Recognition of a UBP-type zinc finger by a nanobody

The target was a UBP-type zinc finger domain-containing protein from the Terrabacteria group: MPELLEVSEEQARAAYEKGCEECIKIGGQWVHLRMCLVCGKIGCCDSSPMTHATKHFQETSHAFERSLEPGETWKWNYETEEFLE

The starting binder was a nanobody of 125 residues: QVQLQESGGGLVQPGSSLRLSCAASGFTDDDYDDHWVRQAPGKGPEWVSIIIWYRGIINYATSVKGRFSISRDNPSKTLYLQMNSLRPEDSAVYYCARAKNSFPGTPNLEFYDYRGQGTQVTVSS

In silico complex, binder last:
Amino acid sequence: MPELLEVSEEQARAAYEKGCEECIKIGGQWVHLRMCLVCGKIGCCDSSPMTHATKHFQETSHAFERSLEPGETWKWNYETEEFLE
Amino acid sequence: QVQLQESGGGLVQPGSSLRLSCAASGFTDDDYDDHWVRQAPGKGPEWVSIIIWYRGIINYATSVKGRFSISRDNPSKTLYLQMNSLRPEDSAVYYCARAKNSFPGTPNLEFYDYRGQGTQVTVSS
Repeated sequence: MPELLEVSEEQARAAYEKGCEECIKIGGQWVHLRMCLVCGKIGCCDSSPMTHATKHFQETSHAFERSLEPGETWKWNYETEEFLE
Repeated sequence: QVQLQESGGGLVQPGSSLRLSCAASGFTDDDYDDHWVRQAPGKGPEWVSIIIWYRGIINYATSVKGRFSISRDNPSKTLYLQMNSLRPEDSAVYYCARAKNSFPGTPNLEFYDYRGQGTQVTVSS
């Protein structure tokens, strides 16, 4: 098991306010936000135009993410395609 | 008893248009993400479009962008999908679905809180 970031609710809210890092570079839009639990990169969900969170997994093999949407705490393993916890 | 029911499918020729409707009944709340999802025979489900009416958010799968348009009549809670320039690869059962939470990855029909029984769209020459 890789060591995963521990993300407080306060950190998750701050990350939500920052937005999808790659979308910001291109002036793009996102629907829902995710955070990589390996490196902290903030990306956009698969319902977004650019799907940056999935691209991040494909490019880095960082398989673990959490939702950043308010009130959501679920975590996901891209390799097993299962929720954590 | 809550229910979603799709209608408006049919057999059409390539290049035709169809408008799908999804009637919602029995719901007491309305803070859902509304989706269209389709499934061709022998294939996995494919997400098509989302509308989150109270956030002003709309998006589409790349395979349908520019051809399909999602909308909602908010008082009646009726969801629509306008499908233009239909192609044979659009042939599928189309489902409307509602979810309170976002979820990861490609669609798994089990992630939606509610979905209808589906309406068949067949595009063939």

The site combined target loops, bearing Val31, His32, Asp46 to Pro49, Glu69, Glu72 and Trp74, with strands bearing Arg34, Trp76 and Phe83. The nanobody's second complementarity-determining region (CDR2) met Val31, Ser47, Pro49 and Glu69, while its CDR3 reached from His32, Arg34 and Glu72 to the aromatic patch of Trp74, Trp76 and Phe83. Residues are numbered sequentially along each chain, not by an antibody scheme.

All structures and outcomes here were computed, not measured, and real binding may differ. Each mutant was made from and compared with the current lead, initially the starting design.

With Ile50Leu and Arg55Lys made together in CDR2, binding was predicted to be poorer. The binder's Ile50 had only grazed target Val31 and His32, whereas Arg55 had formed a salt bridge with target Glu69. The mutant could not be placed reliably on the target. Lysine keeps the charge but lacks arginine's broad hydrogen-bonding tip, a possible cost that could not be separated from the change at position 50.

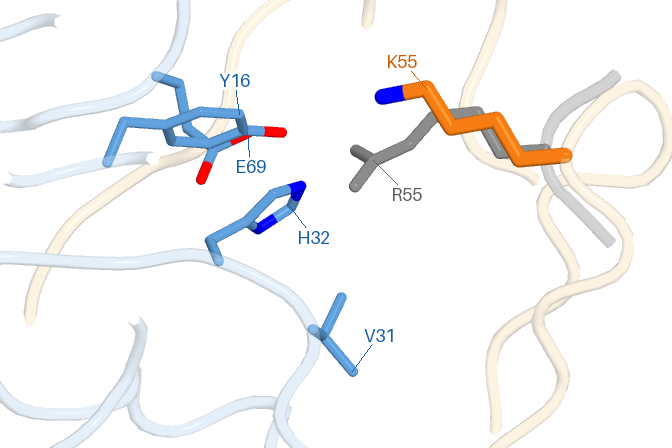
Arg55Lys with target Tyr16, Val31, His32 and Glu69, showing the old side chain in gray, the new one in orange and target residues in blue. Dashes in these pictures mark polar contacts in a single prediction; only those that persist from model to model count as bonds in the text.

Per the model, Ile50Met alone probably lowered affinity. No dependable binding geometry emerged, and isoleucine's faint contact with target Val31 and His32 did little to explain the loss. Its compact, branched shape may have fitted better than a flexible methionine.

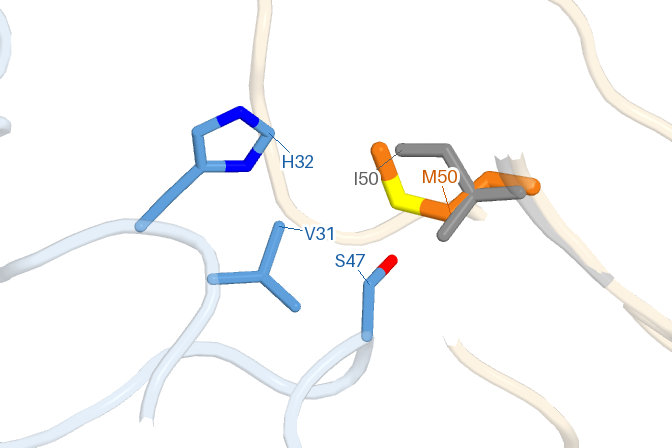
Ile50Met with target Val31, His32 and Ser47.

For Phe111Leu in CDR3, the predicted verdict was unfavorable. The phenylalanine had rested against target Trp76 and Phe83, and without it the nanobody's position became uncertain. Leucine is also hydrophobic, which suggested that these target rings needed a larger or flatter partner.

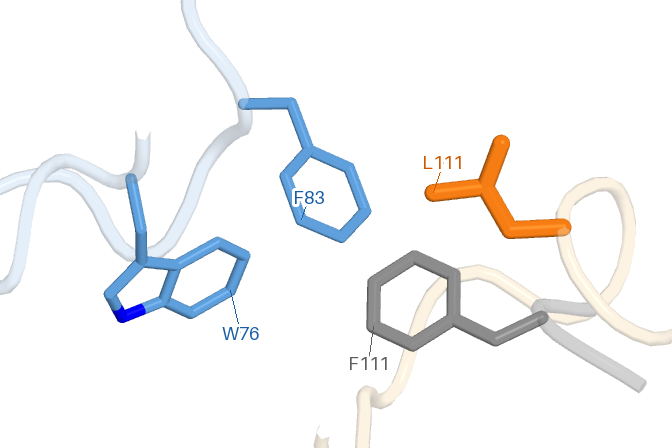
Phe111Leu with target Trp76 and Phe83.

When Asp33Lys was made in CDR1, weaker binding was expected. The aspartate had lain just within reach of target His32, and the lysine mutant gave no trustworthy complex. So slight a contact left the cause open, although both charge reversal and added length could have contributed.

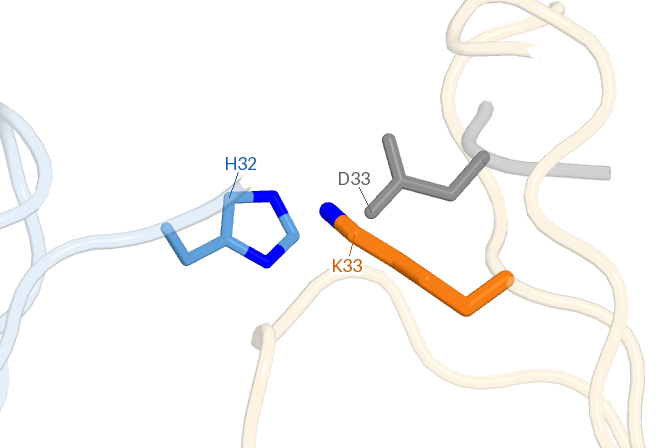
Asp33Lys beside target His32.

According to the model, the CDR3 pair Ser102Arg and Gly105Met probably reduced affinity. Ser102 had nestled against target His32, hydrogen bonding to Arg34 and Glu72 and, through its backbone, to Glu72 and Trp74. Gly105 had merely brushed target Asp46. The mutant's contacts were unresolved. A bulky arginine plausibly disrupted the serine's polar network, though the methionine was not tested separately.

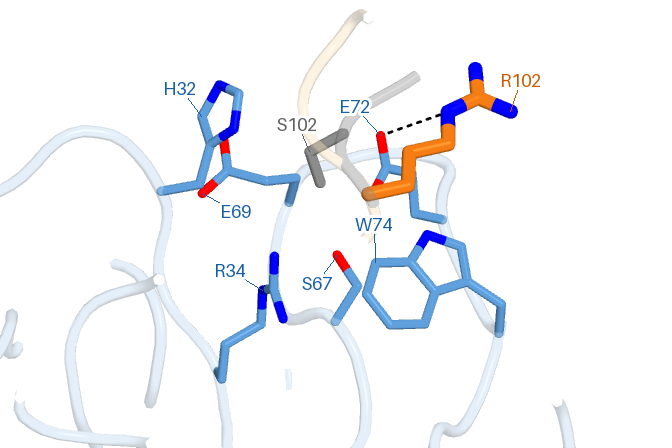
Ser102Arg among target His32, Arg34, Glu72 and Trp74.

For Asn101Gly with Ser102His, the computed verdict was unfavorable. The binder's Asn101 had scarcely reached target Glu72, so the more obvious loss was again the hydroxyl of Ser102. No reliable arrangement was found, leaving crowding by histidine and loosening of CDR3 by glycine as possible causes.

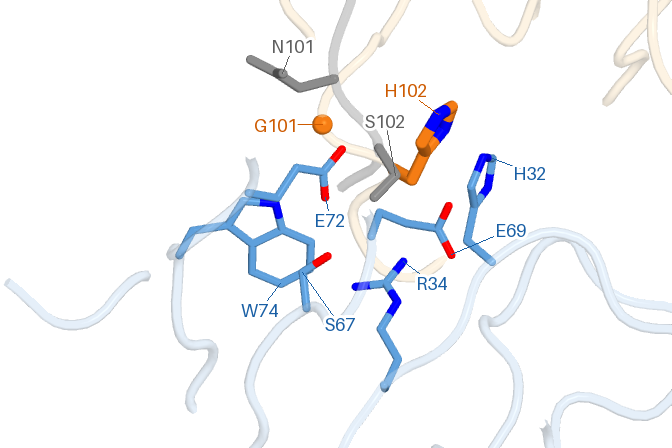
Asn101Gly and Ser102His with target His32, Arg34, Glu72 and Trp74.

With Asn59Tyr in CDR2 and Phe103Ser in CDR3, binding was predicted to weaken. Asn59 had hydrogen bonded to the backbone of target Ser47 and leaned on Pro49, while the backbone of Phe103 had bonded to target Arg34. The mutant had no well-defined placement. Tyrosine may have been too large to reproduce asparagine's bond, but either substitution could have been responsible.

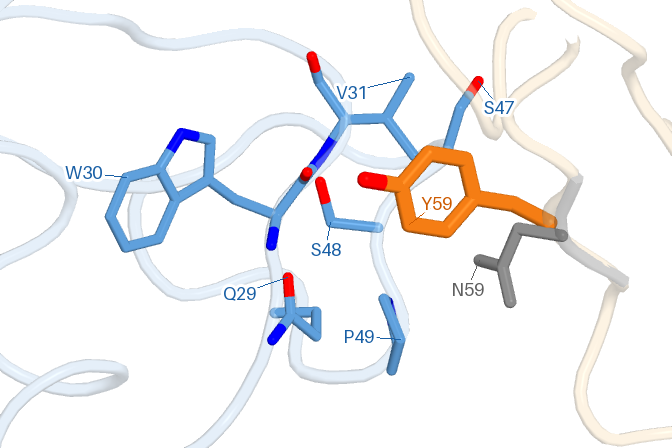
Asn59Tyr with target Val31, Ser47, Ser48 and Pro49.

In the model, Asp33Thr with Pro104Val probably lowered affinity. Asp33 had made only marginal contact with target His32, but Pro104 in CDR3 had sat against all three residues of the target's aromatic patch. The new complex was too uncertain to interpret. Valine lacks the ring that restrains proline's backbone and often pairs well with aromatic faces, although its share of the loss was not isolated.

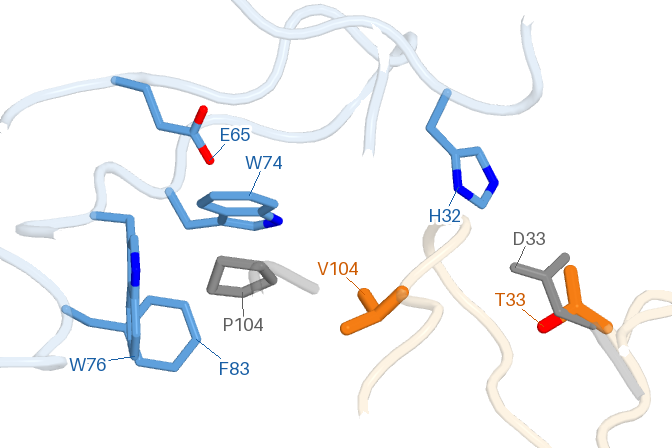
Asp33Thr and Pro104Val with target His32, Trp74, Trp76 and Phe83.

For Phe103Leu, the predicted verdict was strongly favorable, and this mutant became the current lead. Leucine kept the backbone hydrogen bond to target Arg34, and elsewhere the binder's Ile50 gained contact with target Ser47. These contacts hardly accounted for so large a gain. A smaller but still hydrophobic side chain may have let the nanobody seat better, a benefit not seen when polar serine was tried alongside Asn59Tyr.

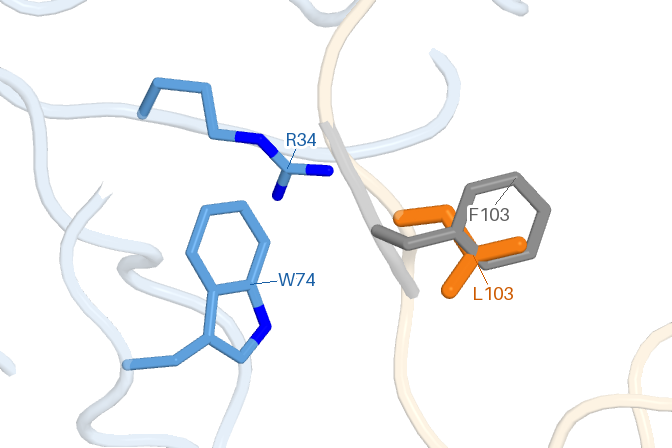
Phe103Leu with target Arg34 and Trp74.

When Asn59Asp was added to this lead, binding was expected to be far poorer. Asparagine had bonded to the backbone of target Ser47 beside Pro49, and the aspartate mutant could not be positioned with confidence. The two side chains are nearly identical in size, but a charged aspartate cannot donate a hydrogen bond. A need for a neutral amide here would fit both this result and the earlier tyrosine mutant.

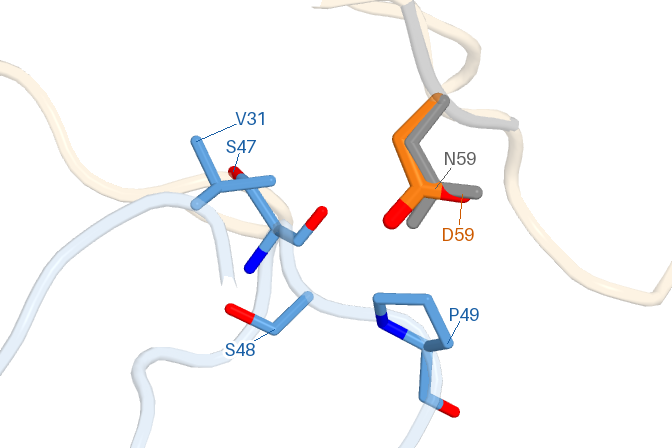
Asn59Asp with target Val31, Ser47, Ser48 and Pro49.

Per the model, Arg55Leu with Thr106Arg probably lowered affinity sharply. Leucine could not replace the salt bridge to target Glu69, while Thr106 in CDR3 had only skimmed target Asp46. No convincing complex remained. The lost charge pair was a natural suspect, but the arginine at position 106 might also have interfered.

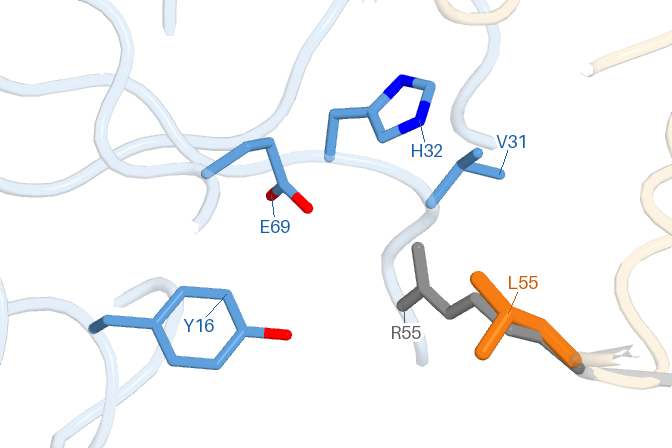
Arg55Leu with target Tyr16, Val31, His32 and Glu69.

For Asp33Thr on its own, the computed verdict was unfavorable. In the current lead, Asp33 formed a hydrogen bond with target His32, whereas threonine made only glancing contact with that residue. The carboxylate apparently offered the histidine a partner that threonine's shorter, neutral side chain could not match.

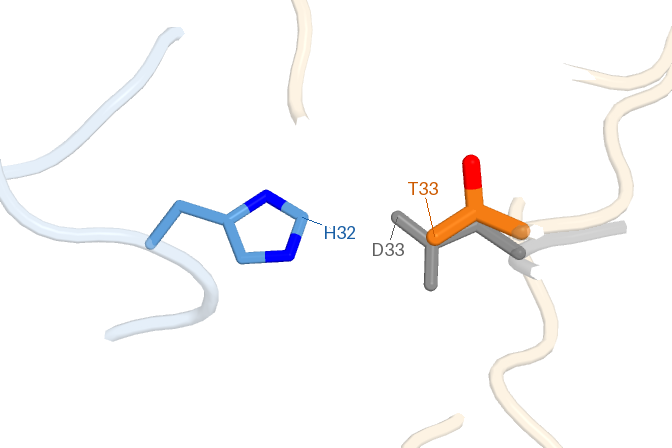
Asp33Thr beside target His32.

With Asp33Asn and Asn101Asp combined, binding was predicted to be much poorer. In the lead, Asp33 had bonded to target His32 and Asn101 had lain against target Glu72, but the mutant's contacts could not be assigned. The pair in effect moved a negative charge from beside a histidine to beside a glutamate. A weakened bond, new repulsion or both could have followed.

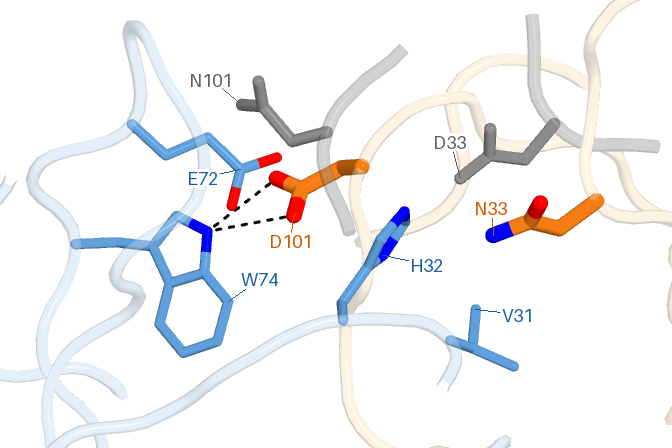
Asp33Asn and Asn101Asp with target Val31, His32, Glu72 and Trp74.

According to the model, Ile52Met in CDR2 probably caused a large drop in affinity. The isoleucine had touched target Val31 and His32 only lightly, yet the mutant had no credible placement. Direct contacts did not explain this. As at position 50, a branched side chain may have helped to shape the binding surface.

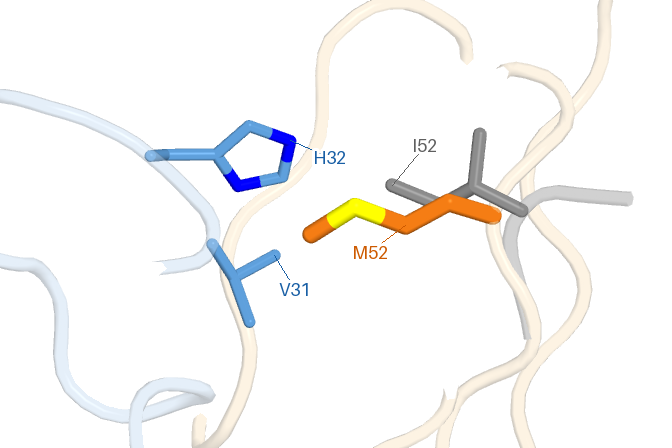
Ile52Met with target Val31 and His32.

For Gly105Arg with Thr106Leu, the predicted verdict was favorable, and both joined Leu103 in the current lead. The old residues had each barely reached target Asp46. Arg105 now formed a salt bridge with it and lay against target Trp76 and Tyr78, while Leu106 contacted Asp46 and Ser47 and made a backbone hydrogen bond to Asp46. Arginine suits an acid flanked by aromatic rings, but both new residues added contacts, so the gain belonged to the pair.

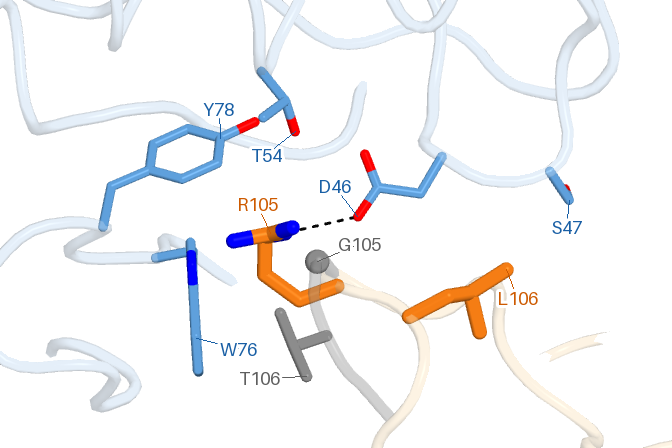
Gly105Arg and Thr106Leu with target Asp46, Ser47, Trp76 and Tyr78.

When Pro107Tyr was made in CDR3, binding was expected to be better, and the substitution was kept. Proline had made no consistent contact with the target, whereas tyrosine hydrogen bonded to Glu81 on a target strand. The backbone bond from Leu106 to target Asp46 was lost. The reach of tyrosine's hydroxyl, perhaps aided by a freer backbone, seemed to outweigh that cost.

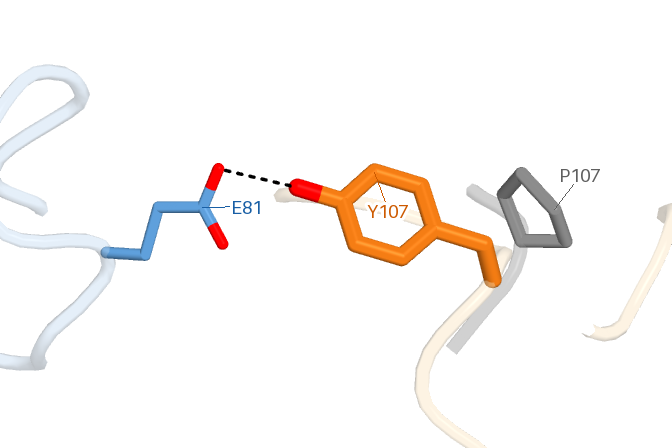
Pro107Tyr beside target Glu81.

The best design carried Phe103Leu, Gly105Arg, Thr106Leu and Pro107Tyr. Its interface was modelled with confidence, and it was predicted to bind far better than the starting nanobody.

Its sequence was: QVQLQESGGGLVQPGSSLRLSCAASGFTDDDYDDHWVRQAPGKGPEWVSIIIWYRGIINYATSVKGRFSISRDNPSKTLYLQMNSLRPEDSAVYYCARAKNSLPRLYNLEFYDYRGQGTQVTVSS

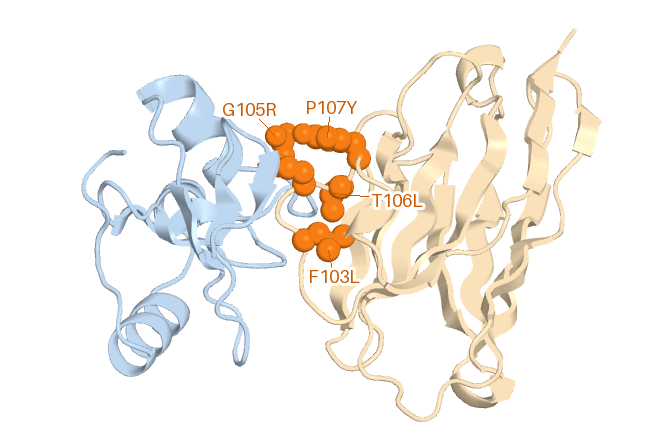
The whole final complex, with the target in pale blue, the binder in pale orange and the side chains that differ from the start as orange spheres.

Taken together, the predictions favored a binder whose CDR3 carried most of the interface. This meant a small serine at 102 in the polar network around target Arg34 and Glu72, leucine rather than phenylalanine at 103, and the rings of Pro104 and Phe111 against the target's aromatic patch. Arginine at 105 paired with leucine at 106 suited the surface around target Asp46, and tyrosine at 107 reached target Glu81. Outside CDR3, the favored binder kept an acid at 33 for target His32, arginine at 55 for target Glu69 and a neutral amide at 59 for the backbone of target Ser47. Its Ile57 rested on target Val31, and its Ile50 and framework Trp47 on target Ser47.

The predictions argued against methionine in place of the binder's isoleucines at 50 and 52, lysine or threonine at 33, an acid at 59 and leucine at 111. Less certainly, because the evidence came from paired substitutions, they also discouraged bulk at 102, an acid at 101 and replacement of Arg55 or Pro104.